# Reading a nanobody interface on a small bacterial protein

The target is SAMN04488120_10392, a gammaproteobacterial protein of the UPF0102 family; the stretch used here may be a single domain of it. The binder is a nanobody, and its residues are numbered straight along the chain, not by an antibody scheme.

Target sequence: MIRGAQAEDAALALLQRRGLELVARNFRCRGGELDLVMLDDDVLVIVEVRARTHPGFAGAAESVDARKRARLVAATQMFLLAYPHHAQRAVRFDLVAYDGNRAEWIQAAFDG

Starting binder sequence: EVQLVESGGGLVQAGGSLRLSCVASGIDISGDPMAWYRQPPGNERDWVATINDDTGDYADSVKGRFTVSRDNAKNTLYLQMNSLEPEDTATYYCWDVTNKIWGQGTLVTVSS

The two are predicted to dock like this:
């Protein structure tokens, strides 16, 4: 069973094997935090990593509610202020969800 | 009173080194993304470096010459500047990205 920090490490390894480049981890600001910030070619990818507490899954998109989505968007805006050399990139929000050791990578899990 | 106070600027010959400090008071900057900017005479502030979770990222013009770091116990951000060039002449500001607080600036003059 993968726990929070182990899930983040595993998600990073998975995404790197798929060709994404790490930009930042655990970016924290007032009102939010970003688990992983990656590059997929020229696209800045904000990756939320979730470890489910129970077997089974009701839907990946439903695991990121509107309040969490708003916090991710706000934290992304702060990230672009902190890293202005990424400010012109398109942004995509992905989810990596772990059910035990099985991963589900959902690209463009929601619109920002 | 919340303040960021820069120090360590001065006149230095090209090829020389300086270490700038930014001491925070009234807020705890540990864990915040922090940045250095500089304002050359007659120009706007330019981004120099950002530190997040002890990892630094740099403008192309200073990569390999400048190092950003911090000492959370002293609530202090640093910029080590090596191999200084006349083009590095500017007032240097630290910036707390999360709280959007600027320091007062410290002048660095690099003579040829």
């Amino acid at each position: 069973m993968i726990r929070g920090a182990q899930a983040e490490d595993a998600a990073l390894a998975l995404l790197q094997r798929r060709g994404l480049e790490l930009v930042a981890r655990n970016f924290r600001c007032r009102g939010g935090e970003l688990d992983l910030v990656m590059l997929d070619d020229d696209v800045l990818v904000i990756v939320e990593v979730r470890a489910r507490t129970h077997p089974g899954f009701a839907g990946a998109a439903e695991s990121v509610d509107a309040r969490k989505r708003a916090r991710l968007v706000a934290a992304t805006q702060m990230f672009l202020l902190a890293y202005p050399h990424h400010a012109q990139r398109a942004v995509r929000f992905d989810l990596v969800a772990y059910d035990g050791n099985r991963a589900e990578w959902i690209q463009a899990a929601f619109d920002g | 009173e919340v303040q960021l106070v820069e120090s360590g600027g001065g006149l230095v010959q090209a090829g020389g080194s300086l270490r700038l400090s930014c001491v925070a008071s009234g807020i705890d900057i540990s864990g915040d993304p922090m940045a250095w900017y500089r304002q050359p005479p007659g120009n706007e502030r330019d981004w120099v470096a950002t530190i997040n979770d002890d990892t630094g990222d740099y403008a192309d013009s200073v990569k390999g010459r400048f190092t950003v770091s911090r000492d959370n116990a002293k609530n202090t951000l640093y910029l080590q500047m090596n191999s200084l060039e006349p083009e590095d002449t500017a007032t240097y500001y630290c910036w707390d990205v999360t709280n959007k607080i600027w320091g007062q600036g410290t002048l660095v003059t690099v003579s040829s």

## The site and the starting contacts

The site on the target combines a strand (Phe27, Arg28, Cys29), the neighboring Arg30, and a helical stretch from Met78 to His85 broken by Tyr83 in a loop. It offers greasy surface, exposed backbone and positive charge. In the starting binder, CDR1 placed Pro33 on the target's Phe27. Framework Trp47 and CDR2 covered Ala82, Tyr83 and His85, while CDR3 ran from Leu81 across to Arg30.

Everything here, structures and outcomes alike, was computed; no experiment has checked any of it. Each variant was compared with the template, meaning the best design so far.

## CDR2 against Ala82 and Arg25

The first variant carried T50A and N52R. Thr50 hydrogen-bonded to the backbone of the target's Ala82 and lay against Ala82 and Tyr83; Asn52 hydrogen-bonded to the backbone of Arg25 and touched Phe27. The complex formed by the target and the binder bearing both replacements was predicted to be much looser than with the template, which stayed unchanged. Neither new side chain could be placed reliably. Alanine has no hydroxyl to replace threonine's hydrogen bond, which may be part of the reason.

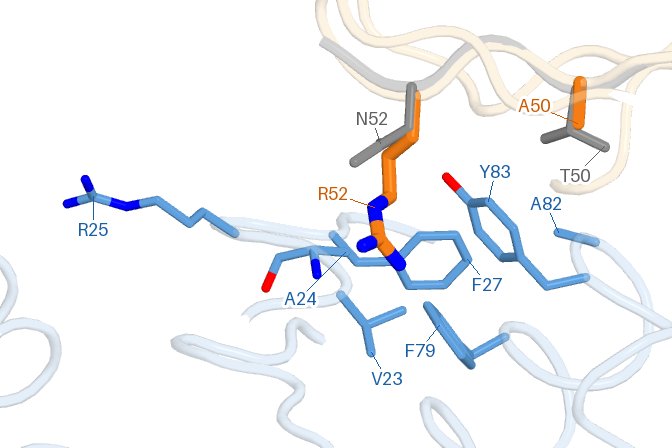
Close-up of T50A and N52R laid onto the earlier pose, with the old side chains gray, the new ones orange and target residues, including Arg25, Ala82 and Tyr83, blue. Each close-up shows one of several predicted models, with close polar atoms joined by dashes; the text follows the consensus of the predictions, so the two can differ.

## CDR3 beside Arg30

Next came K100D. Lys100 rested on the target's Met78. With K100D, binding was predicted to improve, and the replacement joined the template. Asp100 made only slight contact with Arg30, but Trp47 gained a hydrogen bond to the backbone of Ala82, and Pro33 and Asp57 gained contacts with Arg28 and His85. An acid probably suits the neighborhood of Arg30 better than a lysine does.

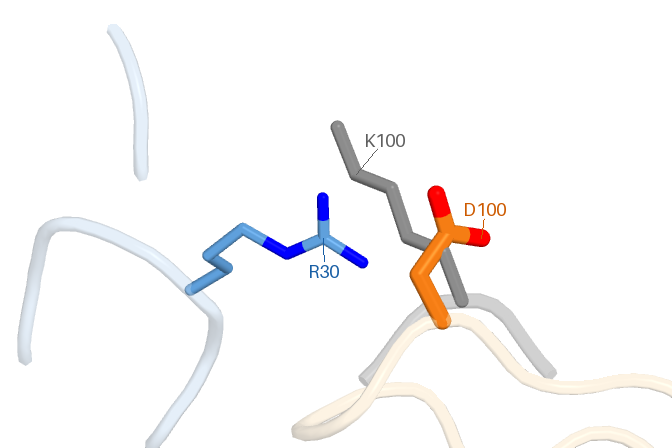
Close-up of K100D, with the old binder laid onto the new pose and the target's Arg30 drawn.

The following variant paired V97L with D100N. Val97 sat on Phe27 and Ala82, and Asp100 grazed Arg30. V97L and D100N against the template: predicted much worse, so neither was kept. Leu97 held Val97's contacts and added a backbone-to-backbone hydrogen bond with Arg30, while Asn100 brushed Arg30 and Met78. Asp57 lost its hydrogen bond to His85. Asparagine carries no charge to offer Arg30, a possible factor, though the pair cannot be separated.

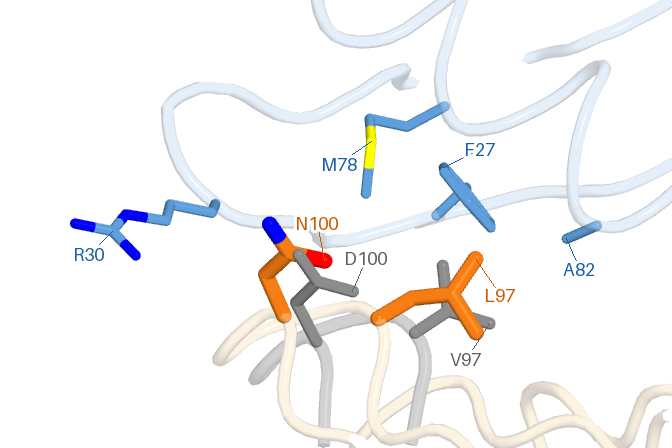
Close-up of V97L and D100N near the target's Phe27, Arg30, Met78 and Ala82.

N99R was tried alone. Asn99 used its backbone to hydrogen-bond with Arg30. The complex formed with N99R was predicted to be looser than with the template, which remained as it was. Arg99 held no lasting contact with the target, plausibly because two arginines repel each other.

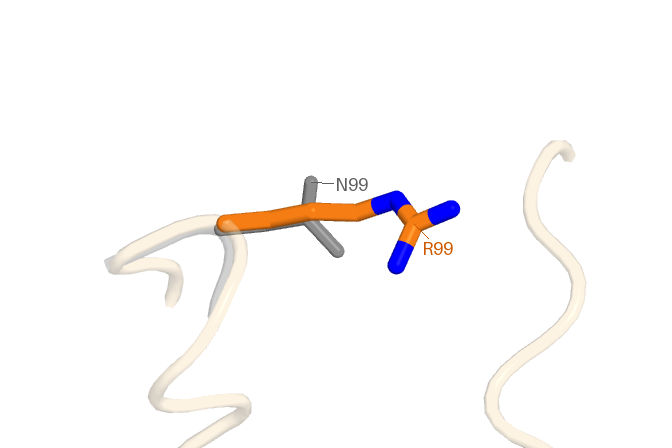
Close-up of N99R, with no target residue near enough to be drawn.

## CDR2 again, from Arg25 to Tyr83

Another variant joined T50K and N52Y. Thr50 still bonded to the backbone of Ala82 and lay on Ala82 and Tyr83, while Asn52 bonded to the backbone of Arg25. With T50K and N52Y, binding was predicted to weaken greatly, and the template stood. The model settled on no trustworthy position for either residue, so the contacts offer no explanation.

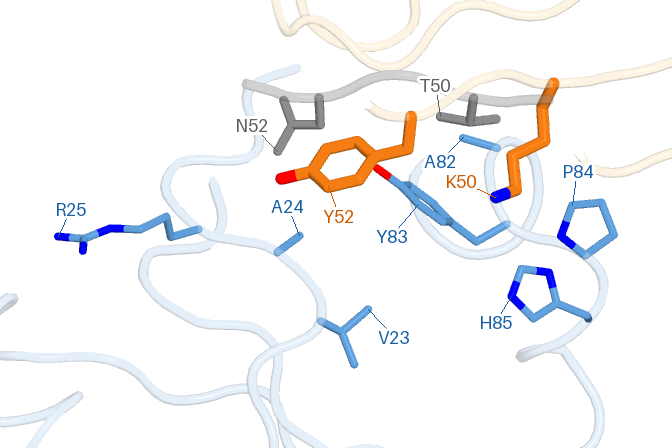
Close-up of T50K and N52Y, with target residues including Arg25, Ala82, Tyr83 and His85.

N52I then tested position 52 by itself, replacing the asparagine bonded to the backbone of Arg25. N52I against the template: predicted much worse, and not carried forward. Ile52 moved onto Tyr83, and the backbone of Tyr58 gained a hydrogen bond to His85, but Pro33 lost Arg28 and Asp57 lost its packing on His85. Isoleucine's side chain cannot hydrogen-bond, which likely hurt here.

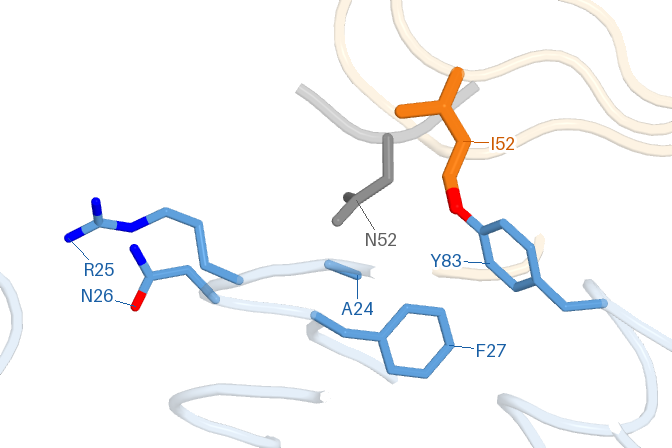
Close-up of N52I beside the target's Arg25, Asn26, Phe27 and Tyr83.

The next variant combined T50I with W95M. Thr50 had the Ala82 and Tyr83 contacts already described; Trp95, in CDR3, covered Met78, Leu81 and Ala82. The complex carrying T50I and W95M was predicted to be looser than with the template, which was retained. Ile50 kept its packing but not the hydrogen bond, and Met95 found no steady partner. The loss of tryptophan's broad aromatic surface may have mattered, as may the missing hydroxyl.

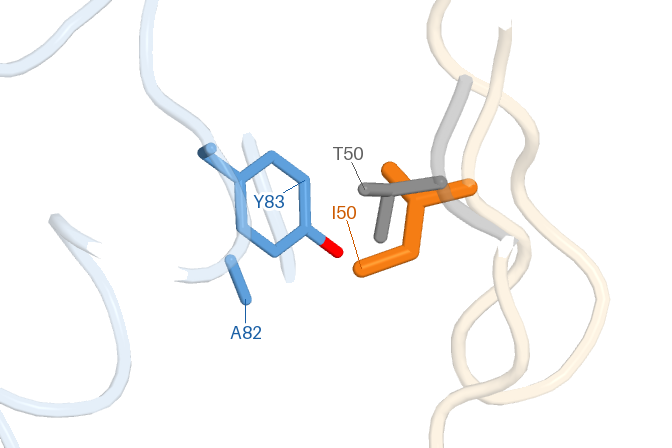
Close-up of T50I at the target's Ala82 and Tyr83.

## CDR3 between Arg28 and Met78

T98D came next. Thr98 hydrogen-bonded to the backbone of Arg28, packed on Arg28 and Cys29, and shared a backbone-to-backbone hydrogen bond with Arg30. With T98D, binding was predicted to hold steady, and the template kept its threonine. Asp98 packed on Cys29 and Arg30 and hydrogen-bonded to the backbone of Arg30. Contacts gained by Asn52, Val97 and Asn99 came with losses at Pro33, Tyr37 and Trp47, a trade that may explain the even result.

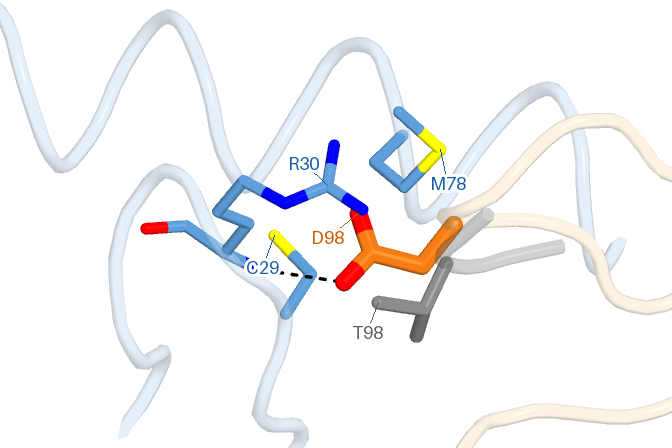
Close-up of T98D, with the old binder laid onto the new pose and the target's Cys29, Arg30 and Met78 drawn.

D100R put a positive charge where Asp100 had been grazing Arg30. D100R against the template: predicted worse, so the aspartate stayed. Arg100 lay on Met78, and Thr98 gained packing on Arg30, but Pro33, Trp47 and Asp57 each lost a contact. Repulsion between like charges near Arg30 is a reasonable inference.

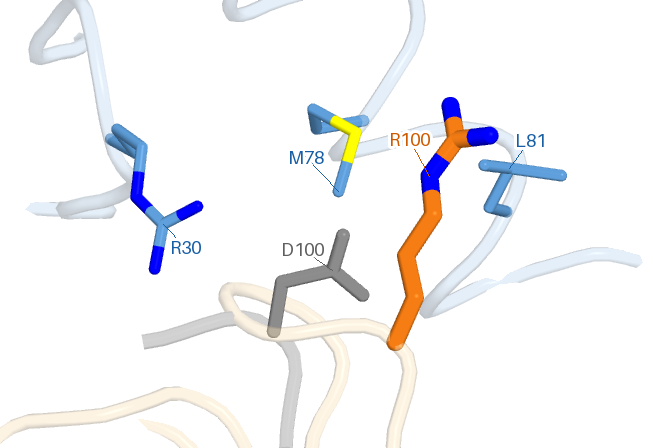
Close-up of D100R near the target's Arg30, Met78 and Leu81.

## The greasy center at Phe27

One variant changed P33I and V97Y together. Pro33 touched Phe27 and Arg28, and Val97 bridged Phe27 and Ala82. The complex with both replacements was predicted to be much looser than with the template, which did not change. No dependable placement emerged for either residue. Tyrosine is far bulkier than valine and may have been hard to accommodate, but that is only a guess.

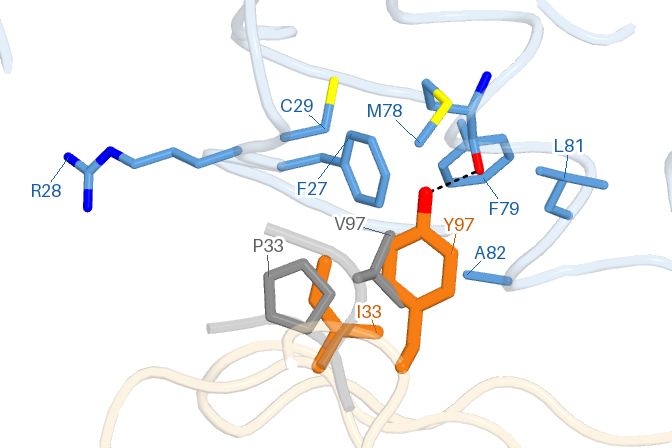
Close-up of P33I and V97Y around the target's Phe27, Arg28, Met78 and Ala82.

D53E and V97I were also tried together. Asp53 made marginal contact with Arg25, while Val97 sat on Phe27 and Ala82. With D53E and V97I, binding was predicted to hold steady, and neither was adopted. Glu53 packed on Arg25 and hydrogen-bonded to Asn26; Ile97 kept valine's contacts, as its similar size and greasiness would suggest.

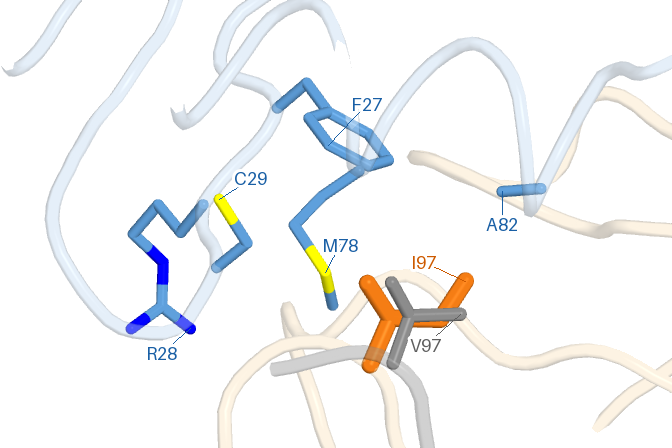
Close-up of V97I near the target's Phe27, Arg28, Met78 and Ala82.

## Two loops, from Tyr83 to Arg30

Next, N52D was joined with N99E. Asn52 bonded to the backbone of Arg25, and Asn99 used its backbone to bond with Arg30. N52D and N99E against the template: predicted better, and both were carried forward. Asp52 hydrogen-bonded to Tyr83 instead, while Glu99 kept the backbone bond and added a salt bridge with Arg30. Opposite charges probably suited that spot, though the test does not divide the credit.

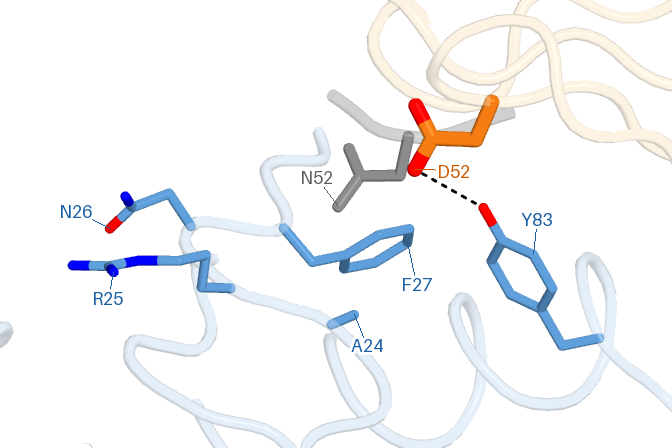
Close-up of N52D near the target's Arg25, Asn26, Phe27 and Tyr83.

D57F arrived with a second trial of T98D. Asp57 hydrogen-bonded to His85; Thr98 packed on Arg28 and shared its backbone bond with Arg30. The complex bearing D57F and T98D was predicted to be much looser than with the template, which was left alone. Phe57 packed on Tyr83 and His85, and Asp98 formed a salt bridge with Arg28. Yet Trp47 and Tyr58 lost their contacts with His85. Phenylalanine cannot replace aspartate's hydrogen bond, which may have contributed.

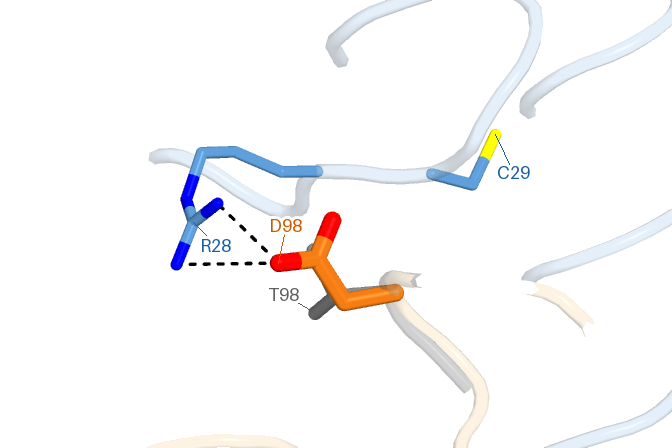
Close-up of T98D beside the target's Arg28 and Cys29.

Y58F and T98S were two small trims. Tyr58 used its backbone to bond with His85, and Thr98 had the same contacts as before. With Y58F and T98S, binding was predicted to weaken greatly, and both were dropped. Phe58 kept the backbone bond, Ser98 bonded to the backbone of Arg28, and Glu99 lost both its links to Arg30. Serine lacks threonine's methyl group, which may have cost some packing, but the contacts do not clearly account for so large a drop.

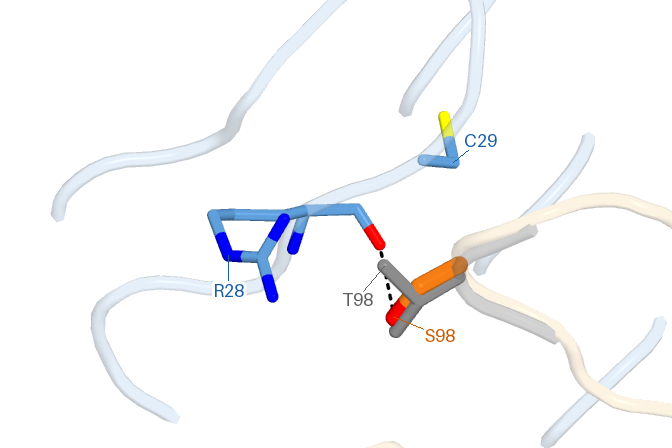
Close-up of T98S beside the target's Arg28 and Cys29.

Y58S was then paired with E99Y. Tyr58 had its backbone bond to His85, and Glu99 its backbone bond and salt bridge to Arg30. Y58S and E99Y against the template: predicted worse, and the template held. Ser58 and Tyr99 each kept only a faint touch on those partners. Tyrosine has no negative charge to pair with Arg30, a likely part of the loss.

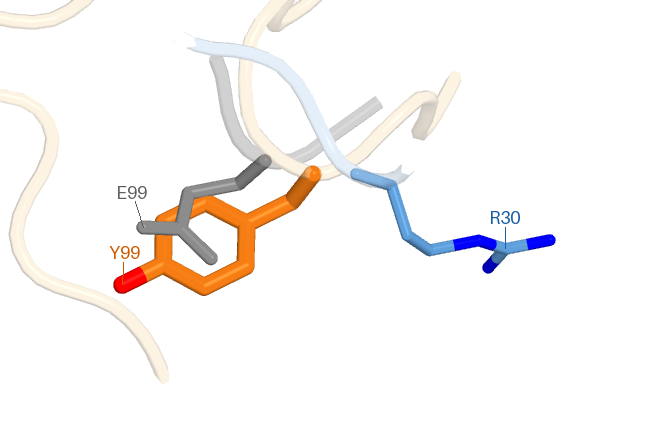
Close-up of E99Y near the target's Arg30.

D57E and D100E each lengthened an acid. Asp57 hydrogen-bonded to His85, and Asp100 packed on Met78. The complex with both replacements was predicted to be much looser than with the template, which kept its aspartates. Neither glutamate had a position worth trusting, so the cause stays open.

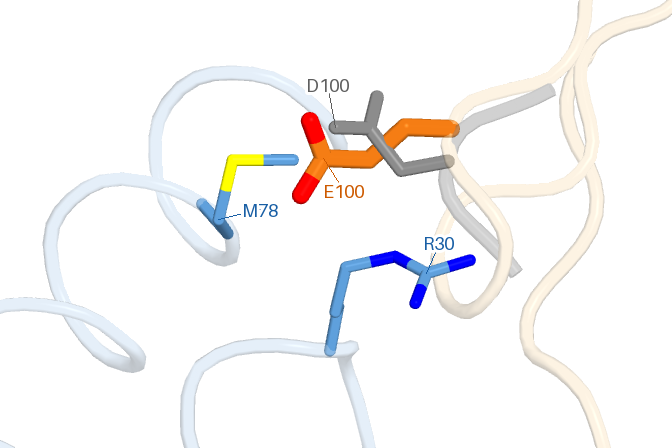
Close-up of D100E near the target's Arg30 and Met78.

D57E returned in new company, with D52S. Asp52 hydrogen-bonded to Tyr83 and Asp57 to His85. With D52S and D57E, binding was predicted to improve, and both entered the template. Ser52 kept the bond to Tyr83, but Glu57 only skimmed Tyr83 and His85, and Glu99 lost its backbone bond and salt bridge to Arg30. The visible contacts do not explain the gain.

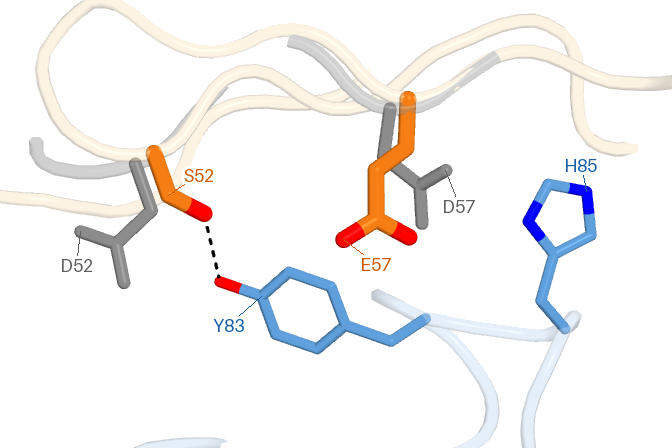
Close-up of D52S and D57E near the target's Tyr83 and His85.

T98W and E99R changed neighbors in CDR3. Thr98 bonded to the backbone of Arg28, packed on Arg28 and shared a backbone bond with Arg30; Glu99 barely reached Arg30. T98W and E99R against the template: predicted much worse, and neither was kept. Trp98 retained only the packing on Arg28, and Arg99 had no lasting contact. Another positive charge near Arg30 probably did not help.

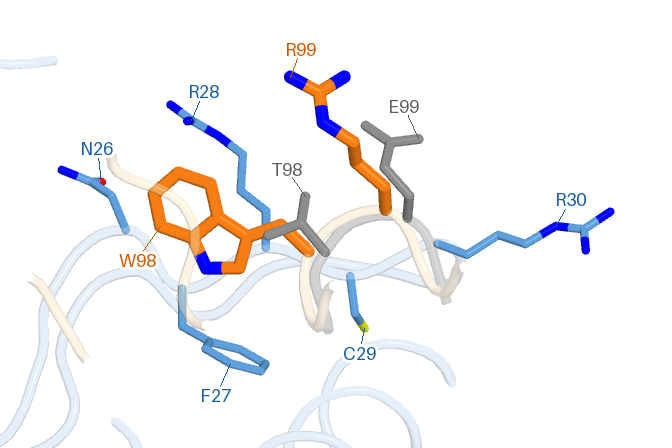
Close-up of T98W and E99R near the target's Phe27, Arg28, Cys29 and Arg30.

## The final design

The best design was therefore the one carrying N52S, D57E, N99E and K100D relative to the start, and its predicted binding was far better than the starting binder's.

Final binder sequence: EVQLVESGGGLVQAGGSLRLSCVASGIDISGDPMAWYRQPPGNERDWVATISDDTGEYADSVKGRFTVSRDNAKNTLYLQMNSLEPEDTATYYCWDVTEDIWGQGTLVTVSS

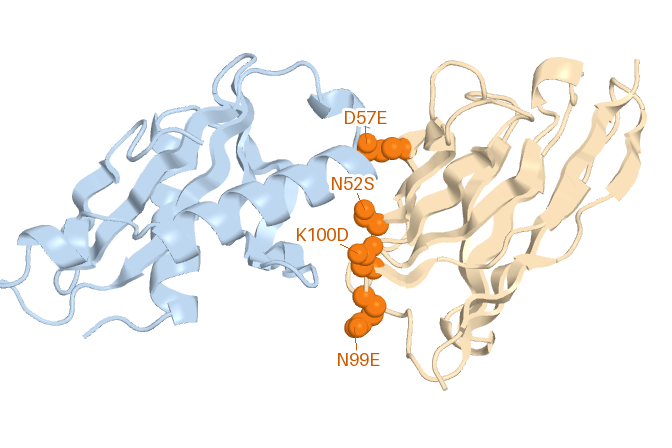
The whole final complex, with the target pale blue, the binder pale orange and the side chains that differ from the start shown as orange spheres.

## What this target wants from a binder

The predictions favor a greasy core flanked by small polar groups, with acids toward Arg30. In the core, Trp95 covers Met78, Leu81 and Ala82, Val97 sits on Phe27 and Ala82, and Trp47 rests on Pro84 and His85. Isoleucine appeared tolerable at 97, whereas leucine and tyrosine appeared only in losing pairs.

At position 50, threonine looks worth keeping for its bond to the backbone of Ala82; alanine, lysine and isoleucine all came with losses, though never alone. Position 52 favors a small polar side chain that can reach Tyr83, and isoleucine there was costly by itself. Threonine also looks safest at 98, where aspartate alone was neutral and serine and tryptophan fared badly in pairs.

Near Arg30, avoid positive charge: arginine alone weakened predicted binding at both 99 and 100. Aspartate is the best-supported choice at 100. Glutamate at 99 is reasonable, but it arrived with another replacement, and its salt bridge was absent when binding was next predicted to improve. Position 57 is less settled, since glutamate appeared in both a losing and a winning pair.